User: The target is an MmcQ/YjbR family DNA-binding protein from Actinocatenispora, with this sequence: MAGATFEQVRGIALGLPGAEEVSTWGTETVFQVGGKMFAVAAPDEPHATVKSTPDEQASLVARDPDTYAVAPTTGRFGWVRVELARVDPAALRALLVAAWRAAAPRRLTTGYDTEPT

The starting binder is an antibody Fv with these heavy and light chains: VH: QVQLVESGGGVVRPGRSLRLSCAASGFTLSKYGMNWVRQAPGKGLEWVAYIGNKRRVEYYRDSVKGRFTISRDDSKNTLYLQMNSLRTEDTAVYYCARSDIERLPDGRRVAIIAVWGLGTTVTVSS VL: DIVMTQSPLSLSVTPGEPASISCRSSQSLDEEDFFHHLDWYLQKPGHSPQLLIYLTSYRASGVPDRFSGSGSGTEYTLKISRVEAEDVGVYYCMQSGPTTRTFGQGTKLEIK

The two are predicted to dock like this:
């Protein structure tokens, strides 16, 4: 079964313009841009939690409840909990890019959209 | 018997330096993030600094950034605080404190400050 | 920077009576942030601080069930249902943010 790993989450997230990694109090790894969080993961956890919208969260959970769930705590803001062993890697990348886009300052998203490749 | 014992406090003049040590016993320091917290005489608690155990990230309160350095030597089971350019406002009892990770029933992880040392006194005066 | 404001700063309570301590943050602690949360500490006279409550309402190991915490947003409360002599000391709330921690100024609890 194709799936994803923490290192793939980390690689995708840190590849996005202005993205930073913070290891907050030794609990989890936070990916942020411009001081705003867009994803959270940990090397020893089977899930990543990704910023989304309430509508997209509901759609993902309805389509694939074994892979996507309402995130604990932040779920009321539309964050989605992703089962890394089940998620399609291309879907994971799309989720992370969308999360980063929602969090990033416009100058970074404009530059990203106009860059070659 | 988990224990944290601070040392290295003393009386110094403004502008000088001190190095605090915190000896850990009854547990392996390398498994935990660590904090320094201080308390000026007759005043409340004030968090000073944190150092992680895995990625070794360091966080500082703004008033000590650039002057204080938290460090650890896991082979000696010891935490340190290097305090440079000391000011009278730095006068306090300094506590070493261990961060524990609590796992909640819903799977979340939360960092707490569960184990505190005895404190060592730093006095900065003319 | 998040400022934590406690009230009252001092309490005098008859043994067996309830006590309530409030803590207000300068900004919400329940935003889209995994790491913002509120903890309560007690420092008994002559002792190091000890954790009482974490994540607003979870009792630390060994803390009696007469202690309870509640709140959300910017308003948090610690309650002691029946104060005992051993509860004397200074109570601190603390916000834990992503990279910083800030204590309230403390509330001294005394027995009448």
């Amino acid at each position: 079964m194709a799936g994803a790993t923490f290192e793939q989450v980390r690689g995708i997230a840190l590849g996005l313009p202005g993205a930073e990694e913070v290891s907050t109090w030794g609990t989890e790894t936070v990916f942020q841009v411009g001081g705003k969080m867009f994803a959270v993961a940990a090397p020893d956890e089977p899930h990543a939690t990704v910023k989304s919208t309430p509508d997209e969260q509901a759609s993902l959970v309805a389509r694939d409840p074994d892979t996507y769930a309402v995130a604990p705590t932040t779920g009321r803001f539309g964050w989605v909990r992703v089962e890394l062993a089940r998620v399609d890697p291309a879907a994971l990348r799309a989720l992370l890019v969308a999360a980063w886009r929602a969090a990033a300052p416009r100058r970074l998203t404009t530059g990203y959209d106009t860059e070659p490749t | 018997q988990v224990q944290l014992v601070e040392s290295g406090g003393g009386v110094v003049r403004p502008g000088r330096s001190l190095r605090l040590s915190c000896a850990a016993s009854g547990f392996t320091l390398s498994k935990y993030g660590m904090n320094w917290v201080r308390q000026a005489p007759g005043k409340g608690l004030e968090w000073v600094a944190y150092i992680g155990n895995k990625r070794r990230v360091e966080y500082y309160r703004d008033s000590v950034k650039g002057r204080f350095t938290i460090s650890r030597d896991d082979s000696k089971n010891t935490l340190y605080l290097q305090m440079n350019s000391l000011r009278t406002e730095d006068t306090a009892v300094y506590y070493c404190a261990r961060s524990d990770i609590e796992r909640l029933p819903d799977g979340r992880r939360v960092a707490i400050i569960a184990v505190w040392g005895l404190g060592t006194t730093v006095t900065v005066s003319s | 920077d998040i400022v934590m404001t406690q009230s009252p700063l001092s309490l005098s309570v008859t043994p067996g009576e309830p006590a309530s301590i409030s803590c207000r943050s300068s900004q919400s602690l329940d935003e889209e942030d995994f790491f913002h949360h509120l903890d309560w500490y007690l420092q008994k006279p002559g002792h190091s601080p000890q954790l009482l409550i974490y994540l607003t309402s979870y009792r630390a190991s060994g803390v009696p069930d007469r202690f309870s915490g509640s709140g959300s947003g910017t308003e948090y409360t610690l309650k002691i249902s029946r104060v005992e002599a051993e509860d004397v000391g200074v109570y601190y709330c603390m916000q834990s943010g992503p990279t910083t921690r800030t204590f309230g100024q403390g509330t001294k609890l005394e027995i009448k």

Where does it sit on the target?

Model: Every structure and binding outcome here comes from prediction, and none from measurement. Numbering is sequential along each chain and follows no antibody scheme.

The site centers on a target loop carrying Trp25, which is surrounded by heavy Trp47, Tyr50, Tyr59 and Ala111 and by light Arg101. Arginines in CDR-H3 pair with the target's acidic Asp44 and Glu45. CDR-L1 covers a largely hydrophobic target patch that includes Met37, Phe77 and Trp79, bordered by Lys51 and Arg76. Each variant is made from the template, meaning the best design so far, and compared with it.

User: What does light F35Y do?

Model: Computed binding goes down. Light Phe35, in CDR-L1, rests against target Thr24 and Val30. Tyrosine adds only a hydroxyl, which may be costly to bury without a partner, but the variant has no reliable modelled pose in which to check that. The template keeps phenylalanine.

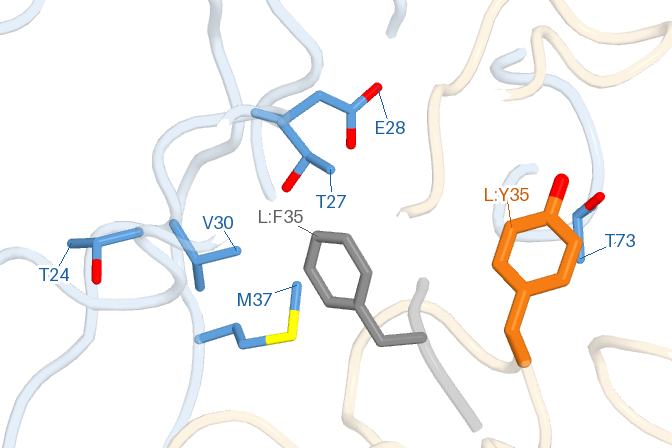
Light F35Y, with the old side chain in gray, the new one in orange, and target residues including Thr24, Val30 and Met37 in blue. In every panel, a dashed line is a polar contact in that particular model; the text follows the consensus of the predictions, so the two can differ.

User: And heavy R103Q?

Model: This variant is expected to be a weaker binder. Heavy Arg103, in CDR-H3, forms a salt bridge with target Glu45. Glutamine is neutral, so losing the charge pair is a plausible cause, although the new complex is too uncertain to read contacts from. Arginine stays.

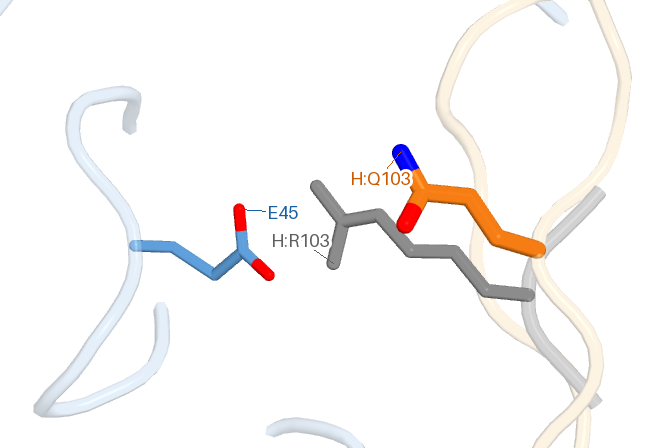
Heavy R103Q beside target Glu45.

User: How does heavy Y50L fare?

Model: It lowers computed binding and is set aside. Heavy Tyr50, in CDR-H2, lies against target Trp25 and hydrogen bonds to its backbone. Leucine has neither the ring nor the hydroxyl for that arrangement, which may be why the prediction cannot place this variant with confidence.

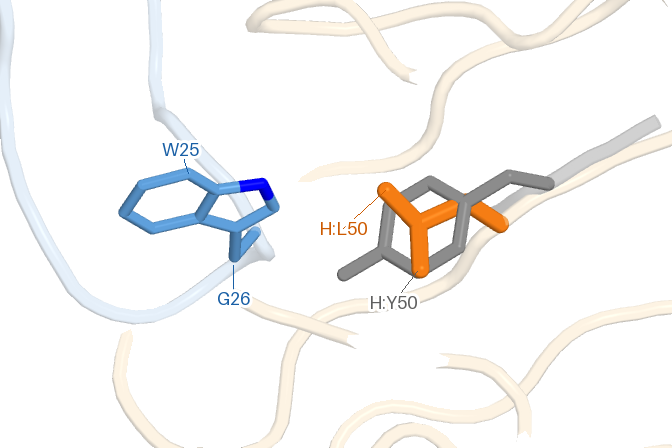
Heavy Y50L with target Trp25 and Gly26.

User: What about light F34G?

Model: A weaker binder is predicted, so the template is unchanged. Light Phe34 reaches from CDR-L1 to target Met37, Val40, Thr74 and Trp79. Glycine removes the side chain covering that patch and can also loosen the loop. Either could matter, and no dependable pose is available to separate them.

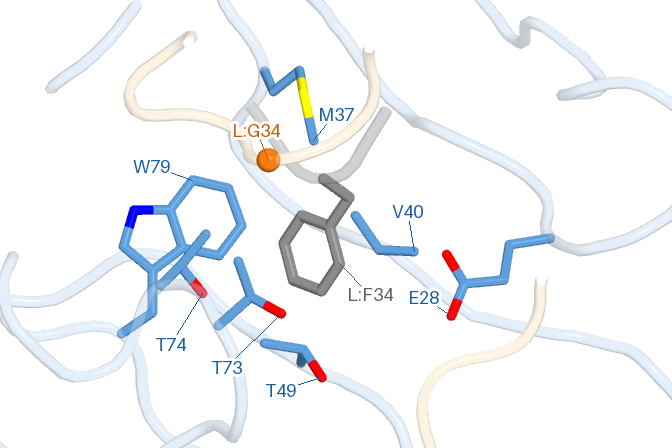
Light F34G among target residues including Met37, Val40, Thr74 and Trp79.

User: What happens with heavy Y50I?

Model: Computed binding goes down sharply. Isoleucine cannot reproduce the aromatic contact or the hydrogen bond that heavy Tyr50 makes with target Trp25, and its branch close to the backbone may fit poorly here. That remains an inference, since the variant's placement is uncertain. Tyrosine is retained.

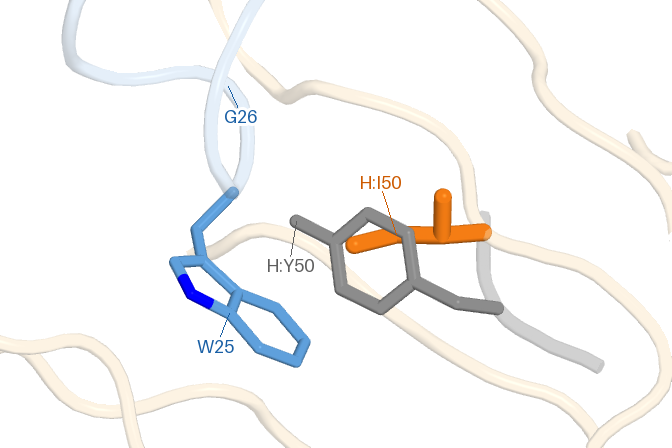
Heavy Y50I with target Trp25 and Gly26.

User: And light D33Y?

Model: Computed binding goes up. Light Asp33, in CDR-L1, contacts only target Met37. Tyrosine lies against target Lys36, Lys51 and Ala103 and hydrogen bonds to the backbone of Ala102, while its own backbone pairs with that of Met37. A broad ring probably suits the long hydrocarbon stems of those lysines.

Its neighbors shift too. Light Glu32 gains packing against target Lys51 and a backbone hydrogen bond to Trp79. Light Phe34 leaves target Val40 and Thr74, and light Phe35 trades target Thr24 for Thr74. This variant becomes the template.

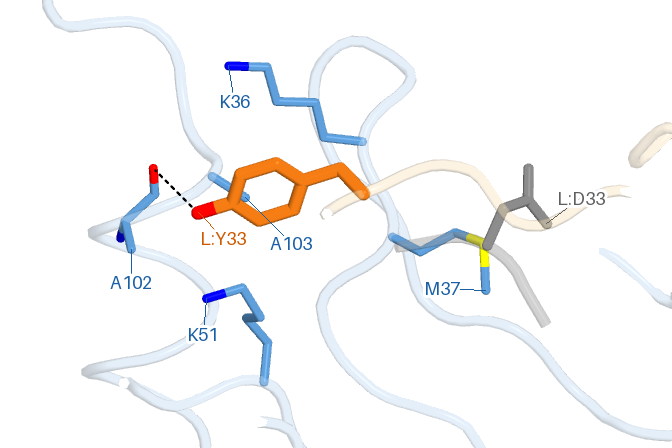
Light D33Y, with the old binder laid onto the new pose, near target Lys36, Met37, Lys51, Ala102 and Ala103.

User: What does light F35V do on that template?

Model: It is expected to give a weaker binder. In this template, light Phe35 nestles among target Met37, Thr74, Phe77 and Trp79. Valine makes no lasting target contact, and the backbone hydrogen bond from light Glu32 to target Trp79 disappears. Valine seems too short to reach the patch, and the earlier tyrosine result suggests that size is not the only requirement. Phenylalanine stays.

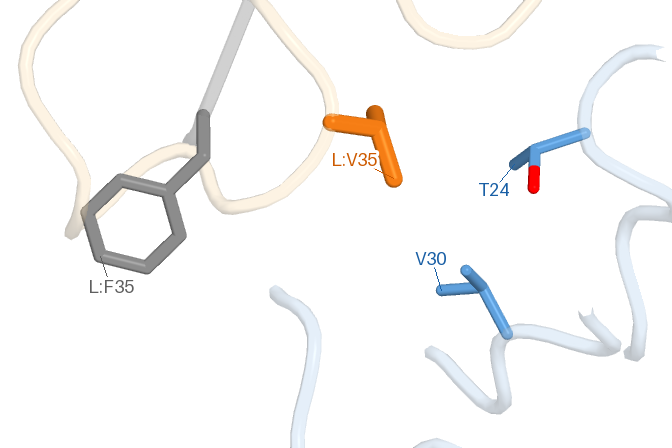
Light F35V, with the old binder laid onto the new pose, near target Thr24 and Val30.

User: How about light P98L?

Model: This variant is expected to be a stronger binder. Light Pro98, in CDR-L3, only grazes target Val22, Thr24 and Trp25 in the template, whereas leucine settles against target Val30. A longer nonpolar side chain plausibly covers this strand surface better.

The gain comes despite some losses. Heavy Asp106 gives up a backbone hydrogen bond to target Arg81, and light Glu32 loses its packing against target Lys51 and its backbone bond to Trp79. Light P98L joins D33Y in the template.

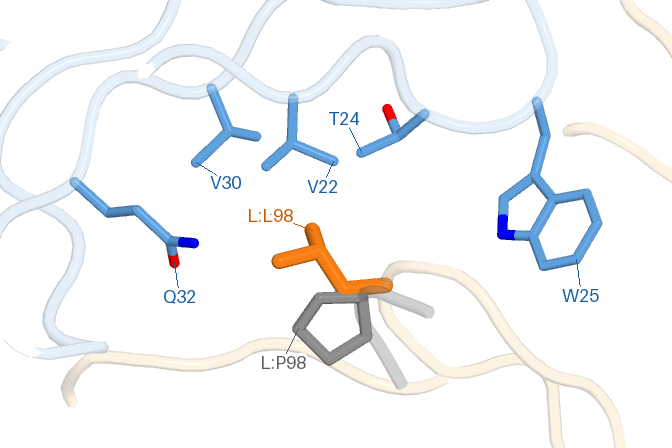
Light P98L with target Val22, Thr24, Trp25, Val30 and Gln32.

User: And light H37Q?

Model: Computed binding rises. Neither histidine nor glutamine at this CDR-L1 position keeps a steady contact with the target, so direct contacts do not explain it. Elsewhere, the backbone hydrogen bonds from heavy Asp106 to target Arg81 and from light Glu32 to target Trp79 return, as does the packing of light Glu32 against target Lys51. Glutamine may act indirectly by changing how the loops sit. The substitution is carried forward.

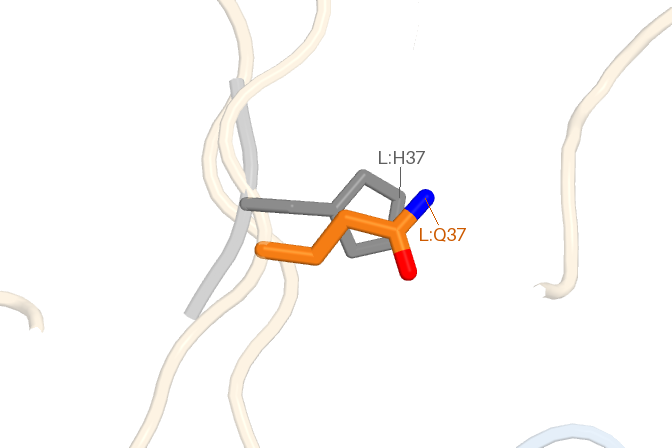
Light H37Q, with no target residue close enough to be drawn.

User: What comes of heavy R55S?

Model: Computed binding stays about the same. Heavy Arg55, in CDR-H2, forms a salt bridge with target Glu21 but also sits near the positive target Arg10. Serine has neither interaction and merely brushes target Ser23. Removing an attraction and a repulsion together may roughly cancel out. The template keeps arginine.

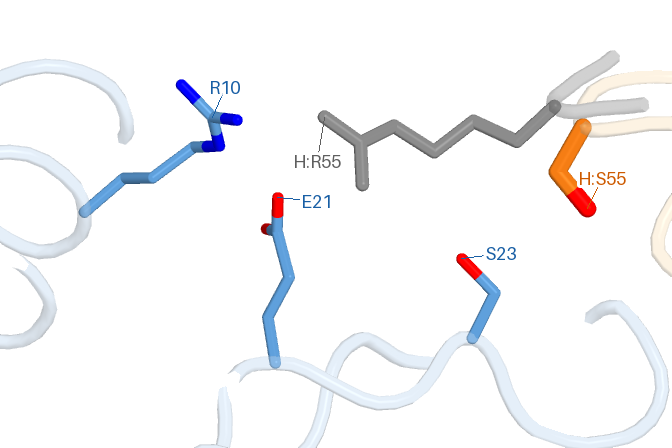
Heavy R55S with target Arg10, Glu21 and Ser23.

User: What about heavy Y50M?

Model: The prediction is a weaker binder. Methionine still touches target Trp25, as tyrosine does, but heavy Tyr59 loses its contact with that tryptophan. The rigid ring at heavy position 50 may help organize the surrounding aromatics in a way that a flexible chain cannot. The substitution is dropped.

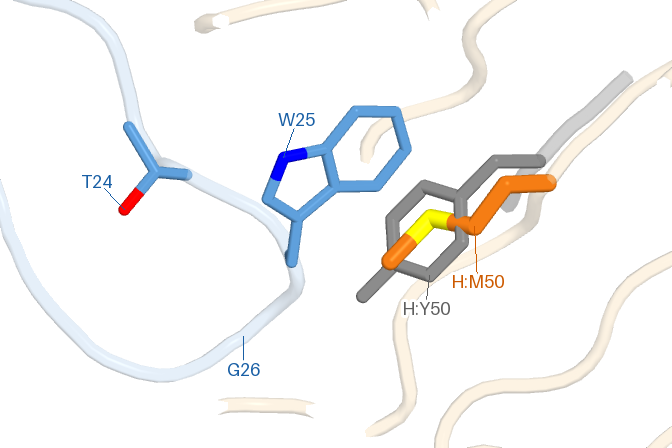
Heavy Y50M with target Thr24, Trp25 and Gly26.

User: How does heavy Y50L do on the current template?

Model: Computed binding falls by a large margin. Leucine keeps a contact with target Trp25, but heavy Trp47 and Tyr59 lose theirs. Heavy Ser99 now meets the tryptophan, and heavy Ile101 shifts from target Thr27 to Gly26, evidently without making up the difference. Since leucine, isoleucine and methionine all fall short here, hydrophobicity alone appears insufficient. Tyrosine remains.

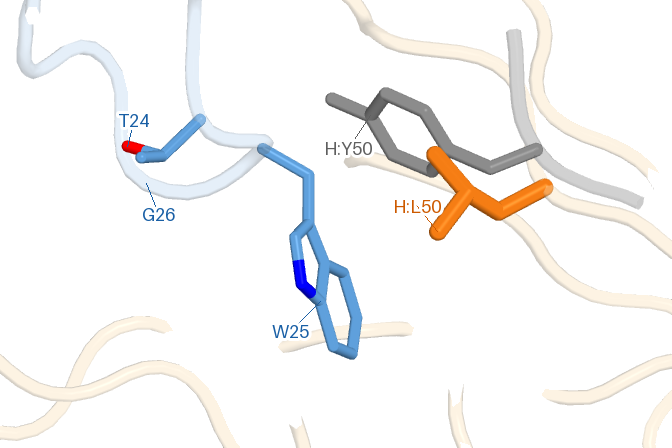
Heavy Y50L with target Thr24, Trp25 and Gly26.

User: And light Y33F?

Model: Predicted binding is essentially unchanged. Phenylalanine preserves the contacts with target Lys36, Lys51 and Ala103 and the backbone pairing with Met37. It rests against target Ala102 instead of hydrogen bonding to it, which suggests that the ring matters more than the hydroxyl. The template keeps tyrosine.

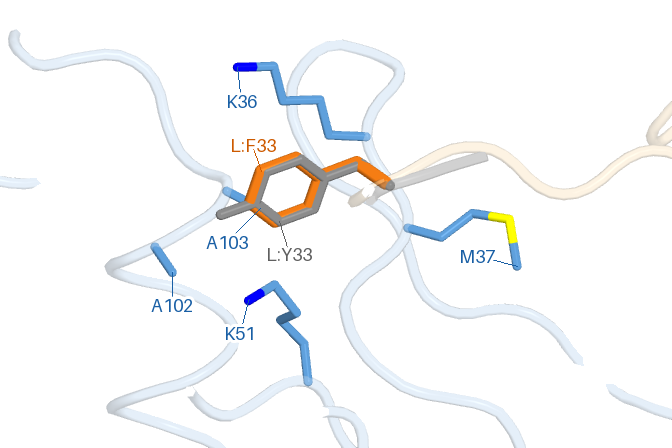
Light Y33F with target Lys36, Met37, Lys51, Ala102 and Ala103.

User: What does light S96K do?

Model: Computed binding goes down. Light Ser96, in CDR-L3, lightly touches target Trp25, and lysine finds no stable partner on the target. Light Leu98 gains contacts with target Trp25 and Met37, and heavy Ile101 with target Gly26. However, light Asp30 loses its salt bridge to target Arg76, heavy Asp106 its backbone bond to target Arg81, and heavy Arg108 its packing against target Pro72. A long, charged side chain here may unsettle the neighboring loops. Serine stays.

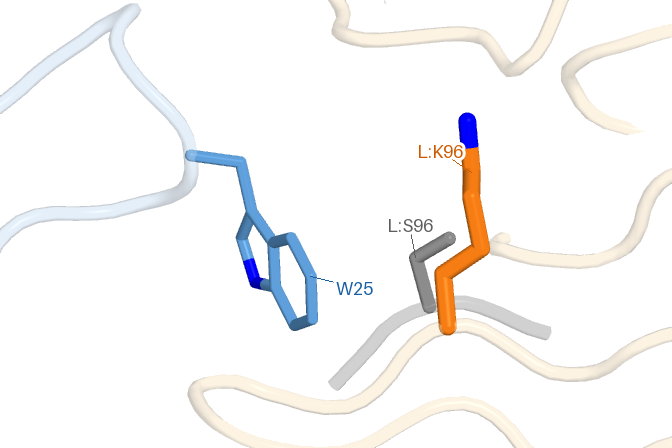
Light S96K beside target Trp25.

User: How about heavy G107D?

Model: Computed binding holds roughly level. Heavy Gly107, in CDR-H3, has only glancing contact with target Glu45 and Arg81. Aspartate brings a negative charge near that glutamate, while heavy Ile101 gains a contact with target Gly26. The repulsion may be mild or offset, and the contacts do not settle which. Glycine is kept.

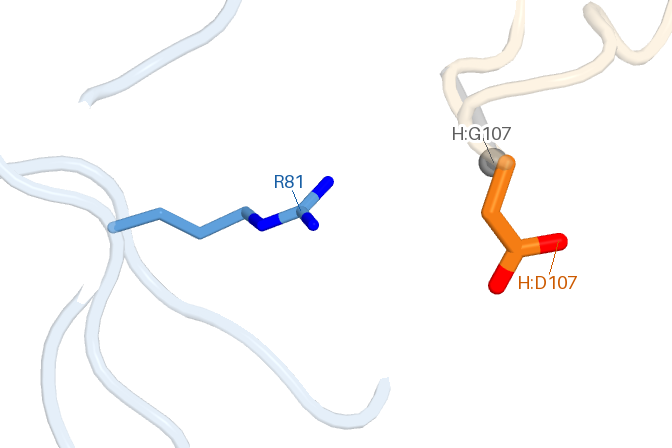
Heavy G107D beside target Arg81.

User: And light Y33I?

Model: It is expected to make a weaker binder. Isoleucine lies against target Met37 and Trp79, giving up tyrosine's hydrogen bonds and its contacts with target Lys36, Lys51 and Ala103. Light Leu98 gains target Met37, but heavy Asp106 loses target Pro72 and Arg81, and light Glu32 no longer packs against target Lys51. With phenylalanine matching tyrosine, and aspartate and isoleucine below it, this position appears to prefer an aromatic ring. The template is unchanged.

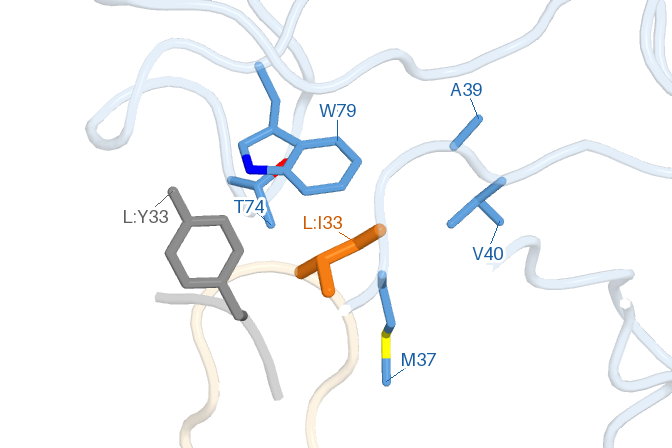
Light Y33I, with the old binder laid onto the new pose, near target Met37, Ala39, Val40, Thr74 and Trp79.

User: Which design ranks highest overall?

Model: The template carrying light D33Y, P98L and H37Q. It is expected to be a far stronger binder than the starting design, and its interface is predicted with confidence. Its sequence is: VH: QVQLVESGGGVVRPGRSLRLSCAASGFTLSKYGMNWVRQAPGKGLEWVAYIGNKRRVEYYRDSVKGRFTISRDDSKNTLYLQMNSLRTEDTAVYYCARSDIERLPDGRRVAIIAVWGLGTTVTVSS VL: DIVMTQSPLSLSVTPGEPASISCRSSQSLDEEYFFHQLDWYLQKPGHSPQLLIYLTSYRASGVPDRFSGSGSGTEYTLKISRVEAEDVGVYYCMQSGLTTRTFGQGTKLEIK

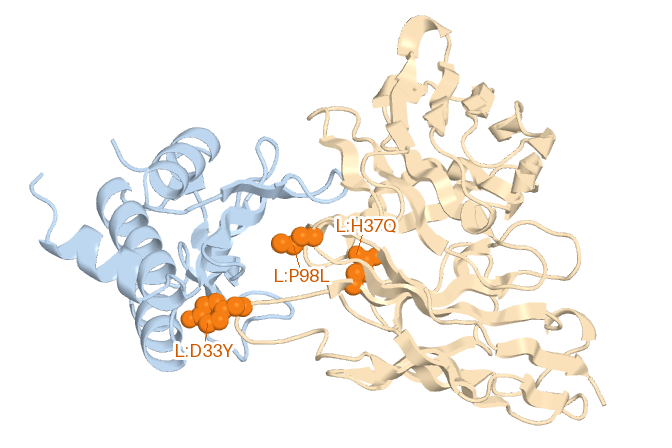
The whole final complex, with the target in pale blue, the binder in pale orange, and the side chains that differ from the start as orange spheres.

User: So what does this target want from a binder?

Model: The predictions favor an aromatic enclosure for target Trp25, with tyrosine at heavy position 50 alongside heavy Trp47 and Tyr59. They also favor positive charge facing target Asp44 and Glu45. Heavy Arg103 and Arg109 both contribute it, though only Arg103 is probed by a substitution.

On the light chain, they favor tyrosine or phenylalanine at position 33, against target Lys36 and Lys51, and leucine at 98, over target Val22 and Val30. Glutamine is preferred to histidine at light 37, apparently for indirect reasons. Phenylalanine outranks the replacements tried at light 34 and 35, although their contacts shift between templates and light Phe35 has no steady target contact in the final model.

The predictions argue against aliphatic side chains at heavy 50, isoleucine or aspartate at light 33, glycine at light 34, valine or tyrosine at light 35, glutamine at heavy 103 and lysine at light 96. Heavy 55 and 107 look more tolerant, accepting serine and aspartate respectively with little change in computed binding.